Researcher: The target is a MerR family transcriptional regulator from Chitinophagaceae: MENLIAASIFCSQHNIEVSFIHSLQDYGLIETTTTDQGVFVQADQLQELERLMRLHYDLHINLEGVDAVTQLLKRMEKLQEEMMYLKNRLRLYEGAVG

The starting minibinder is: SSRRRRALSPEDREEVRAFVEELFEIAIASGGEPNEPAIRAIRDIARELVENRIEDGEMTPAEVDAEVDRIMDEALREARRRARERAAR

Predicted starting complex, target first:
């Protein structure tokens, strides 16, 4: 909850509609915090939010497509992380064999 | 050294190239020939994917840039080819 950025300010800075933020939240692509001062996003989500914005506005991908691309990216990177983990485990096991 | 190289493994390179090609194909289908903002957006993703497949010090920033450029060129060329094939139907 610390380091919150107002969704309205982000959208104003990028000249986009706040409804885009709500749509991303509905897809589970970002998390928001609603207060009596408005809707906020965690600052550590801003880089991801900018990527989602560029996929939609610069590549002209509808939000269903943005969700699909994002899920594929997450799957690819999770598999990469698992492969690195297994590779490191194999190095430890093989370290005792010449 | 096994810790220094100038490019991704063939498997990693093909995985990244295929994903980047798909992004270009989607962009072309949605908005036509990619403009500079679209290319920049895809390049940023490609760089992240390349960087996640190397260990610190394995490639210099310049070597990463060169690998990203090669992947981008190959992927865009293939996406353009497929777009021309669809238009010729």
């Amino acid at each position: 909850m610390e380091n919150l950025i107002a969704a309205s300010i982000f959208c104003s800075q990028h000249n986009i509609e706040v409804s885009f933020i709500h749509s991303l939240q509905d897809y589970g692509l970002i998390e928001t915090t609603t207060t009596d001062q408005g809707v906020f996003v965690q600052a550590d989500q801003l880089q991801e939010l900018e990527r989602l914005m560029r996929l939609h506005y610069d590549l002209h991908i509808n939000l269903e497509g943005v969700d699909a691309v994002t899920q594929l990216l997450k799957r690819m990177e999770k598999l990469q992380e698992e492969m690195m983990y297994l590779k490191n485990r194999l190095r430890l096991y093989e370290g005792a064999v010449g | 050294s096994s810790r220094r190289r100038r490019a991704l493994s063939p498997e990693d390179r093909e995985e990244v190239r295929a994903f980047v090609e798909e992004l270009f194909e989607i962009a072309i289908a949605s908005g036509g020939e990619p403009n500079e903002p679209a290319i920049r957006a895809i390049r940023d993703i490609a760089r992240e994917l390349v960087e996640n497949r190397i260990e610190d010090g394995e490639m210099t920033p310049a070597e990463v840039d060169a690998e990203v450029d090669r992947i981008m060129d190959e992927a865009l060329r293939e996406a353009r080819r497929r777009a021309r094939e669809r238009a010729a139907r």

Where do they meet?

Modeller: Two binder helices cover a mostly helical site. Binder Phe19 on helix 1 and Leu49 on helix 2 lie against target Leu73 and Met76, while Ala27 and Ile42 meet target Leu59. Charged target residues, including Arg51, Arg54 and Glu77, border these hydrophobic patches. Every structure and binding effect here is a prediction, and no binder has been made or tested. Each candidate is built on and compared with the template, the best design so far.

Researcher: Take Arg6Lys, Glu48Asp and Arg53Trp. Arg6 has no steady contact, while on helix 2 Glu48 pairs with target Arg51, and Arg53 pairs with target Glu77 and touches Gln80. Is predicted binding diminished?

Modeller: Yes, diminished. Trp53 spreads over target Met76, Leu79, Gln80 and Met83, but both salt bridges go, and neither Asp48 nor Lys6 holds a partner. The new packing may not cover this combination's losses.

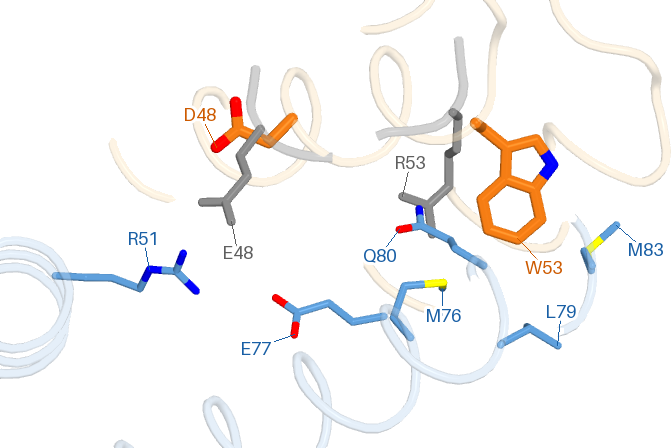
Arg53Trp and Glu48Asp near target Arg51, Met76, Glu77 and Gln80, with old side chains gray, new ones orange and target residues blue. Each close-up shows one of several predicted models, with close polar atoms joined by dashes; a bond that most other predictions lack is treated as absent in the text.

Researcher: Is binding lost in the model with Arg40Asn and Leu49Phe? Arg40 has no regular partner, and Leu49 sits against target Leu73, Met76 and Glu77.

Modeller: Yes, predicted binding declines sharply, with no reliable docking. I suspect the ring crowds a space suited to leucine, though Asn40 could contribute.

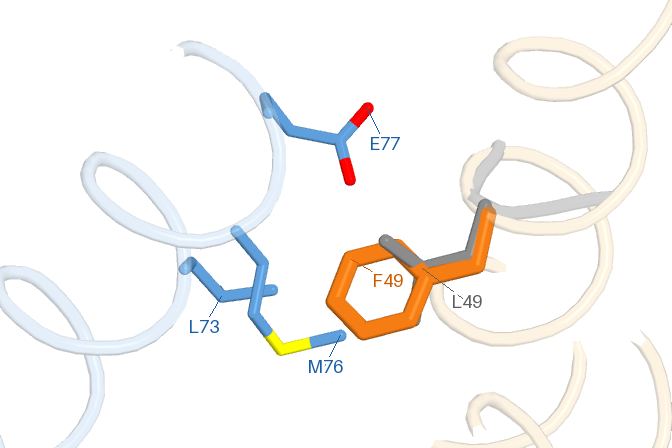
Leu49Phe overlaid on the template's pose, beside target Leu73, Met76 and Glu77.

Researcher: Phe19Ile, Pro37Tyr and Ala41Ser alter the residues touching target Leu73 and Met76, Asp58, and Arg54, respectively. Would this candidate bind less or more avidly?

Modeller: Far less avidly, by prediction, and its placement is uncertain. Isoleucine may not fill the space the phenyl ring occupies, but the helix 2 mutations cloud that reading.

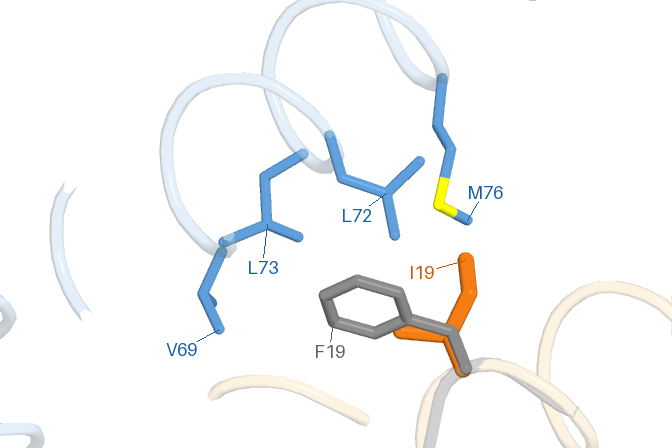
Phe19Ile overlaid on the template's pose, facing target Val69, Leu72, Leu73 and Met76.

Researcher: Could Leu23Gly, Gly31Val and Leu49Val weaken the interaction? Leu23 on helix 1 meets target Val69, loop residue Gly31 grazes target His60, and Leu49 covers target Leu73, Met76 and Glu77.

Modeller: Yes, it is expected to weaken greatly, and no convincing complex emerges. Shrinking both leucines probably leaves gaps, and glycine also tends to destabilize helices.

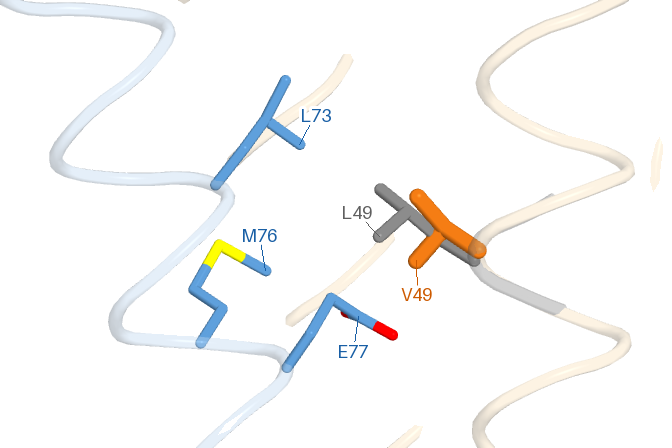
Leu49Val superimposed on the template's pose, near target Leu73, Met76 and Glu77.

Researcher: Do Phe19Glu, Ser30Lys and Glu55Asp push affinity up or down? Phe19 lies on target Leu73 and Met76, Ser30 on His60, and the binder's loop residue Glu55 touches Met84 and pairs with Arg91.

Modeller: Far down, the prediction says, with no dependable binding position. Burying a carboxylate against leucine and methionine is costly, making Glu19 my main suspect.

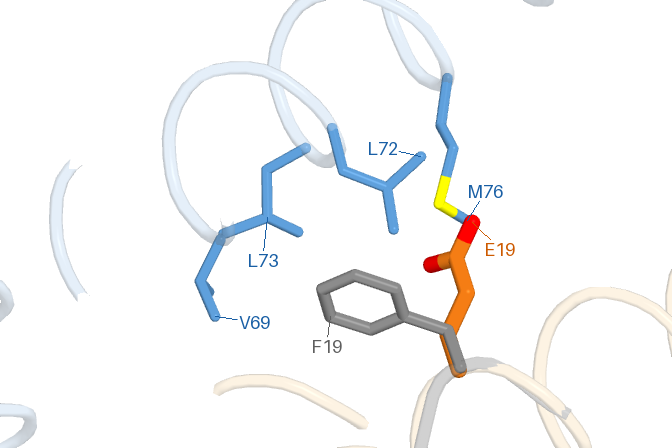
Phe19Glu placed on the template's pose, opposite target Val69, Leu72, Leu73 and Met76.

Researcher: With Glu15Leu, Ala27Val and Arg53Trp, would the complex be more or less stable? On helix 1, Glu15 touches target Met76 and Ala27 touches Leu59; Arg53 contacts target Glu77 and Gln80.

Modeller: More stable, as modelled, so this becomes the template. Leu15 reaches target Met76, Gln80 and Met83, Val27 stays on Leu59, and Trp53 covers Met76, Glu77 and Gln80. Binder Glu11 gains a salt bridge to target Lys87, and Asp12 a hydrogen bond to Gln80. Leucine plausibly suits the methionines better than glutamate. Trp53 also appeared in a losing candidate, so it cannot simply take the credit.

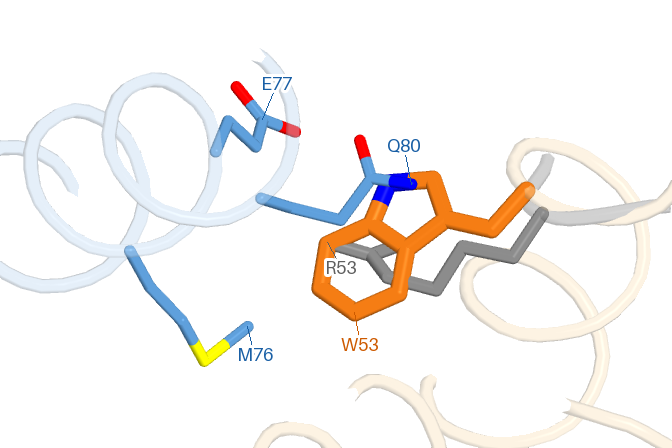
Arg53Trp beside target Met76, Glu77 and Gln80, with the old binder laid onto the new pose.

Researcher: Is predicted binding diminished by Leu15Glu, Glu48Val and Trp53Leu? Leu15 and Trp53 share target Met76 and Gln80, and Glu48 now touches target Gln47 and pairs with Arg54.

Modeller: Yes, severely, and the binder finds no trustworthy position. Returning charge to the methionine patch while removing a salt bridge and a broad ring may be too much together.

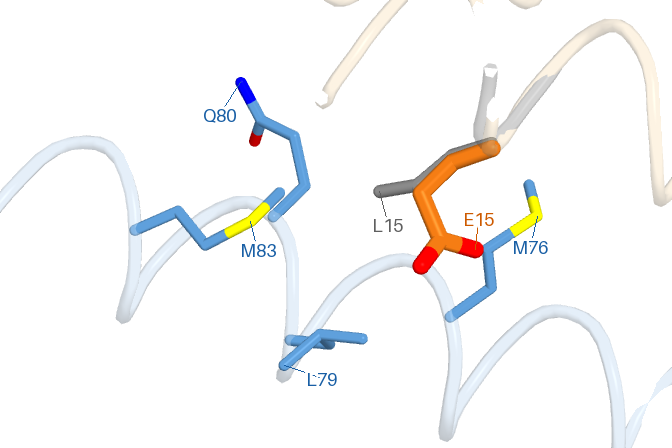
Leu15Glu overlaid on the template's pose, near target Met76, Leu79, Gln80 and Met83.

Researcher: Is binding lost with Leu15Phe and Phe19Met? Leu15 contacts target Met76, Gln80 and Met83, and Phe19 now spans target Val69, Leu72, Leu73 and Met76.

Modeller: Yes, computed binding falls steeply, leaving the arrangement unresolved. Both replacements are hydrophobic, which suggests that shape matters too.

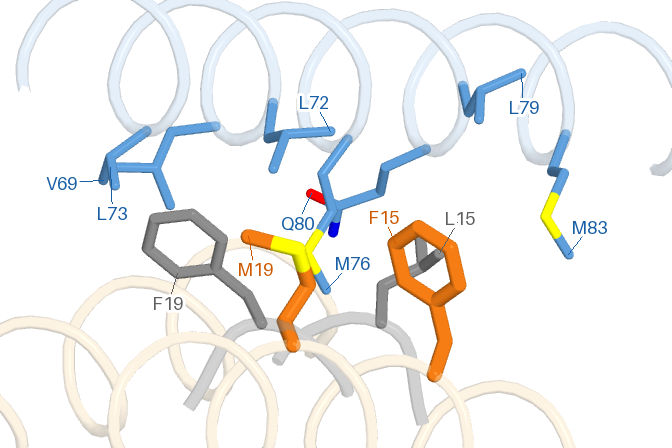
Phe19Met and Leu15Phe along target Val69, Leu73, Met76 and Met83.

Researcher: Suppose Leu15Phe, at that same methionine patch, comes with Leu49Ser, where the leucine now touches only target Leu73. Less or more avid binding?

Modeller: Much less avid, it is predicted, without a credible docking. Serine would withdraw hydrophobic cover from target Leu73. Phe15 might also be too bulky, but it never appears alone.

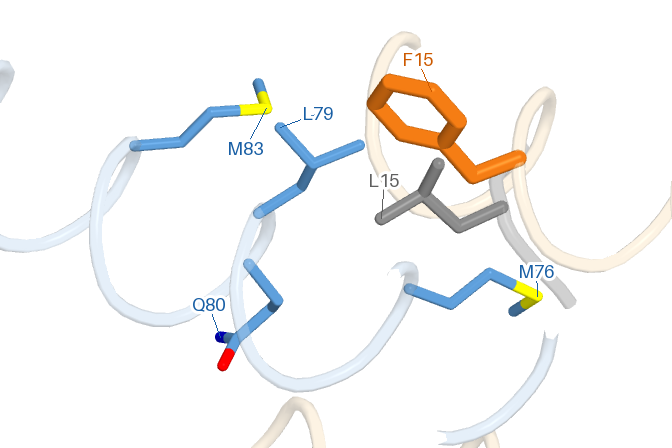
Leu15Phe facing target Met76, Leu79, Gln80 and Met83.

Researcher: Could Phe19Trp and Glu48Ala weaken the interaction? Phe19 occupies the patch around target Leu73, and Glu48 contacts target Gln47 and Arg54.

Modeller: Yes, very substantially in the model, which cannot place the binder with confidence. Tryptophan may overfill that patch, and alanine cannot form a salt bridge.

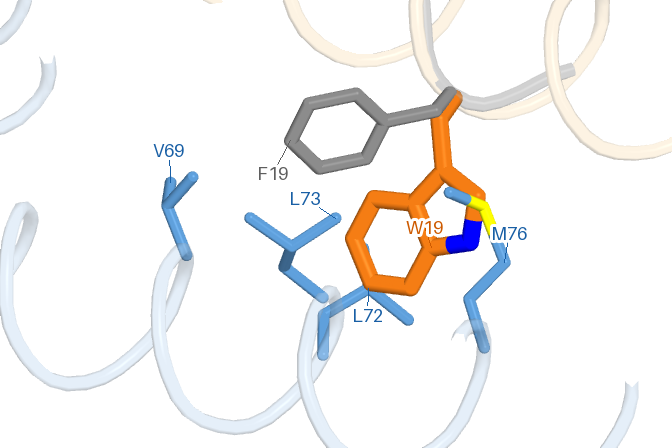
Phe19Trp superimposed on the template's pose, against target Val69, Leu72, Leu73 and Met76.

Researcher: I'd welcome your opinion on whether Leu15Ile, Ala38Gln and Ala41Glu push affinity up or down. Leu15 sits on the target's methionines. On helix 2, Ala38 brushes target Asp58 and Leu59, and Ala41 rests against both.

Modeller: Down, by prediction. The binder shifts, Ile15 only skims target Leu79, and binder Glu11 and Asp12 lose their links to the target. Gln38 hydrogen-bonds to the target's Leu59 backbone. Glu41 pairs with target Arg54 but lies close to Asp58, so repulsion and poorer packing may outweigh the gains.

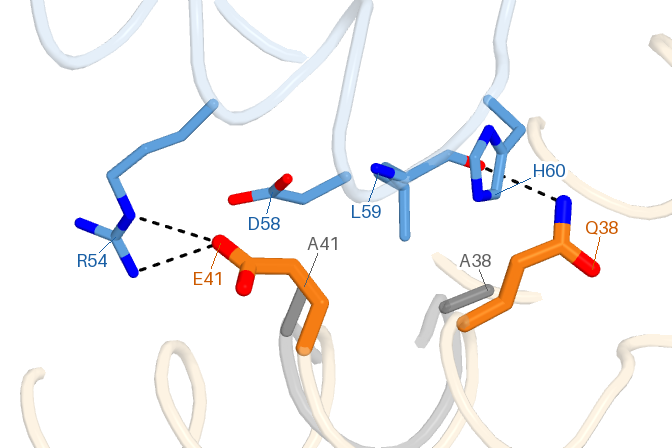
Ala41Glu and Ala38Gln near target Arg54, Asp58 and Leu59, with the old binder laid onto the new pose.

Researcher: Would Glu11Asp and Ala38Val make the complex more or less stable? Glu11 touches target Met83 and pairs with Lys87; Ala38 grazes target Asp58 and Leu59.

Modeller: About equally stable, as computed, so the template stays. Asp11 keeps the salt bridge and Val38 remains peripheral. Either acid apparently reaches the lysine.

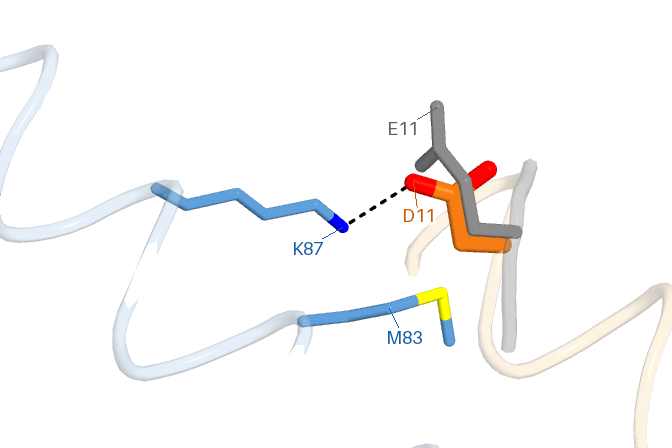
Glu11Asp beside target Met83 and Lys87.

Researcher: Is predicted binding diminished with Glu11Tyr, Asp12Asn and Glu22Asp? These helix 1 residues respectively pair with target Lys87, hydrogen-bond to Gln80 and brush Leu72.

Modeller: Yes, greatly. Tyr11 touches target Met83 without a salt bridge, Asn12 touches Gln80 without the hydrogen bond, and both Asp22 and Phe19 lose contact with Leu72. Losing the charge pair may matter, though the damage is shared.

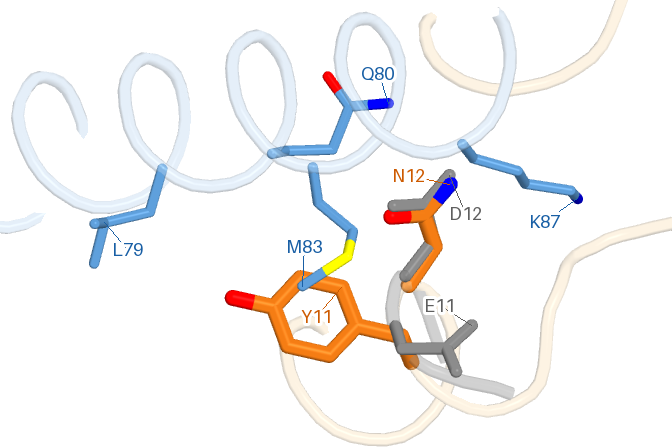
Glu11Tyr and Asp12Asn near target Gln80, Met83 and Lys87.

Researcher: Is binding lost with Asp12Thr, Pro37Arg and Ala38Gln? Asp12 hydrogen-bonds to target Gln80, Pro37 skims target Asp58, and Ala38 skims Asp58 and Leu59.

Modeller: No, the model predicts a gain, and all three enter the template. Gln38 settles against target Leu59, and binder Glu48 picks up target Arg51. Thr12 only brushes target Gln80, Met83 and Met84, so the hydrogen bond seems dispensable. Arg37 hardly touches Asp58, though their charges are complementary. These modest changes do not fully explain the gain.

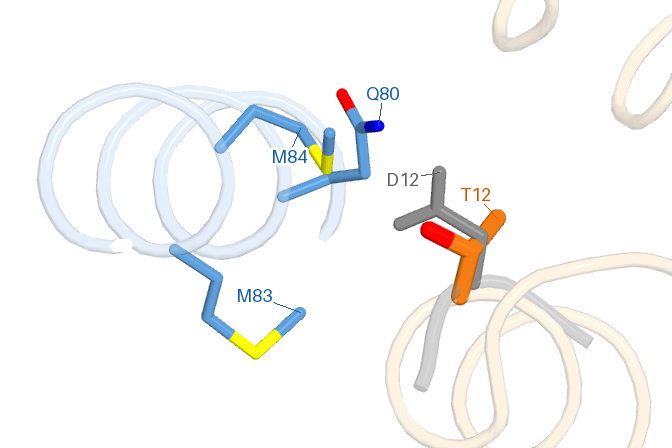
Asp12Thr near target Gln80, Met83 and Met84.

Researcher: Would a candidate with Asp44Tyr, Glu48Tyr and Trp53Leu bind less or more avidly? Along helix 2, Asp44 touches target Arg54, Glu48 touches Gln47 and pairs with Arg51, and Trp53 covers Glu77 and Gln80.

Modeller: Far less avidly, I expect, since no well-defined complex is predicted. Two acids facing the target's arginines become bulky, neutral rings, probably spoiling the charge match; Leu53 may add to the loss.

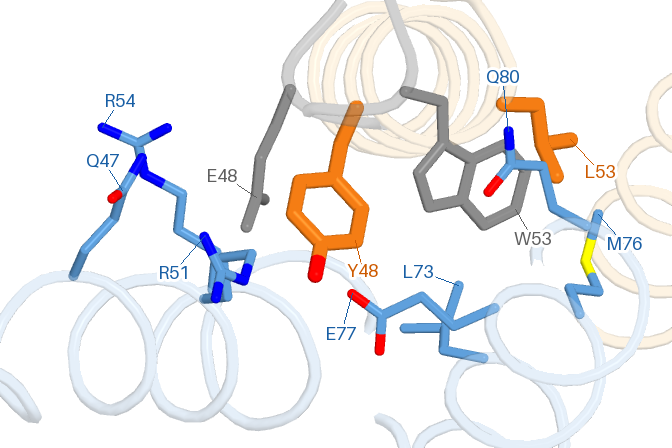
Glu48Tyr and Trp53Leu near target Gln47, Arg51, Glu77 and Gln80.

Researcher: Could Leu15Ile, Ala41Leu and Glu48Tyr weaken the interaction? Leu15 contacts target Met76, Gln80 and Met83, Ala41 contacts Asp58 and Leu59, and Glu48 contacts Gln47 and Arg51.

Modeller: Yes, a large weakening is predicted. The binder moves: Leu41 meets target Arg54, Leu55 and Leu59, Tyr48 hydrogen-bonds to Glu77, and Ile15 keeps only Met76. Binder Glu11 loses its salt bridge. Both shifted candidates carry Ile15 and a larger residue at 41, so either could be displacing the helices.

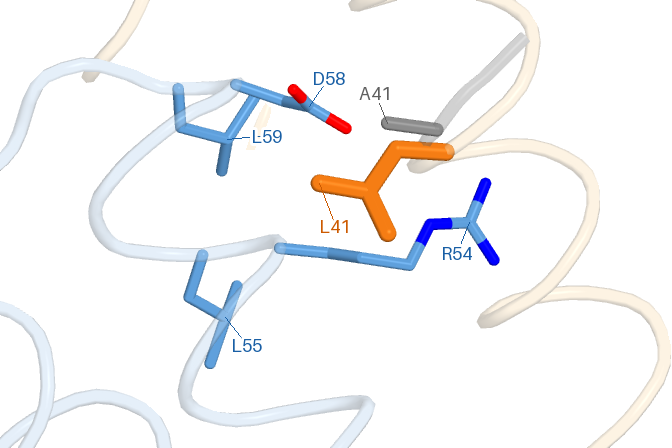
Ala41Leu among target Arg54, Leu55, Asp58 and Leu59.

Researcher: Do Ser30Gln and Glu48Asp push affinity up or down? Ser30 on helix 1 currently has no steady contact, and Glu48 touches target Gln47 and pairs with Arg51.

Modeller: Up, according to the prediction, making this the template. Gln30 hydrogen-bonds to the backbone of target Leu59 and His60, while Asp48 keeps Gln47 but gives up the salt bridge. Glutamine's longer reach is the likelier benefit, although the two mutations are not separated.

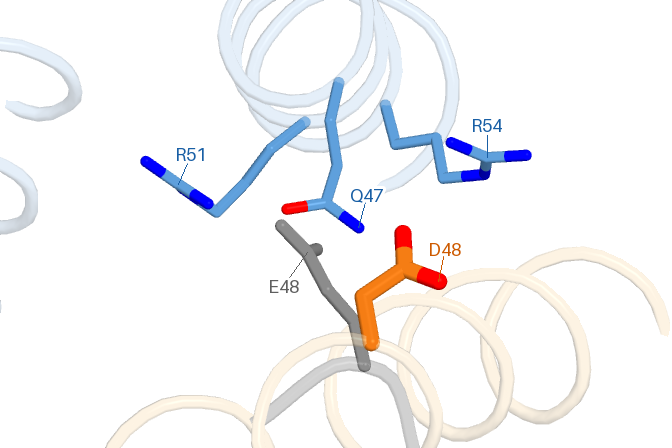
Glu48Asp near target Gln47, Arg51 and Arg54.

Researcher: Would Asp44Glu and Asn52Glu leave the complex more or less stable? Asp44 now pairs with target Arg54, and Asn52 on helix 2 hydrogen-bonds to target Gln47.

Modeller: About equally stable in the model, and neither is kept. Glu44 touches Arg54 without the salt bridge, and Glu52 loses the hydrogen bond and approaches the like charge of target Glu77. The contacts do not explain why this costs so little.

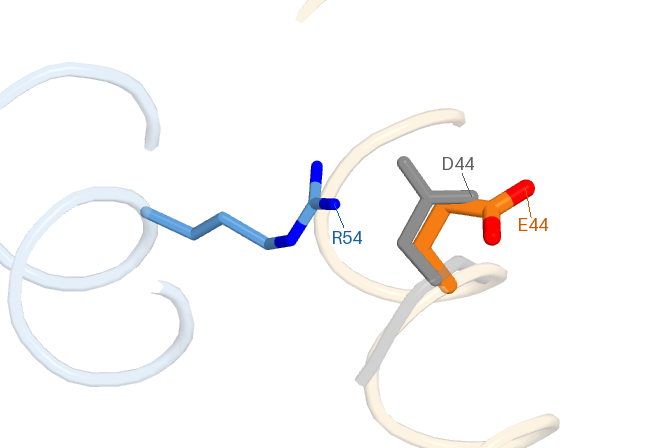
Asp44Glu beside target Arg54.

Researcher: Is predicted binding diminished with Gln38Ala, Asp44Glu and Trp53Arg? Gln38 rests on target Leu59, Asp44 pairs with Arg54, and Trp53 covers Glu77 and Gln80.

Modeller: No, it is about undiminished, and the template stays. Ala38 only grazes the target and Glu44 again lacks the salt bridge, but Arg53 pairs with target Glu77. That pairing may substitute for tryptophan's packing.

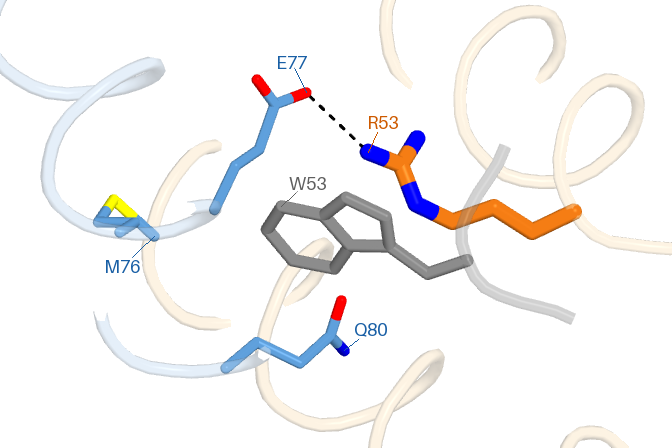
Trp53Arg near target Met76, Glu77 and Gln80.

Researcher: Which design comes out best overall?

Modeller: The one carrying Asp12Thr, Glu15Leu, Ala27Val, Ser30Gln, Pro37Arg, Ala38Gln, Glu48Asp and Arg53Trp. It is predicted to bind far better than the start, with a confidently modelled interface: SSRRRRALSPETRELVRAFVEELFEIVIAQGGEPNERQIRAIRDIARDLVENWIEDGEMTPAEVDAEVDRIMDEALREARRRARERAAR

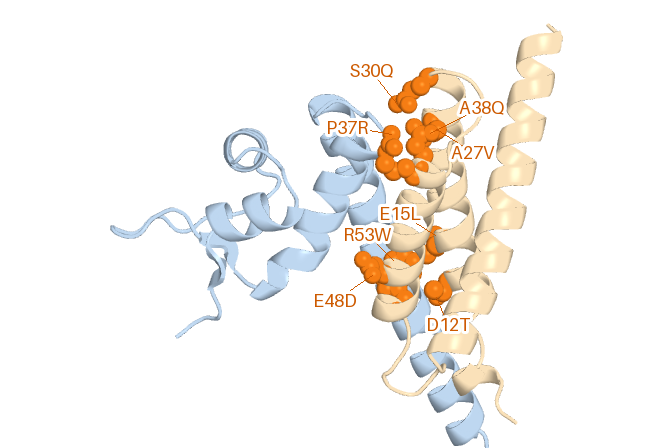
The final complex, with the target pale blue, the binder pale orange and side chains that differ from the start as orange spheres.

Researcher: What does this target want from a binder?

Modeller: The predictions favor closely fitted hydrophobic side chains: binder Leu15 on target Met76 and Met83, Phe19 across Val69, Leu72, Leu73 and Met76, and Leu49 on Leu73. Binder Leu23, Val27 and Ile42 surround target Leu59. At the edges, they favor an acid at binder position 11 for target Lys87, glutamine at 30 for the backbone of Leu59 and His60, acids at 44 and 48 near Gln47 and Arg54, and tryptophan or arginine at 53 beside Glu77.

They disfavor charge on the hydrophobic patches, reshaping Leu15, Phe19 or Leu49, enlarging Ala41, and swapping the edge acids for neutral residues. Since every candidate combines mutations, each preference for a single position remains an inference.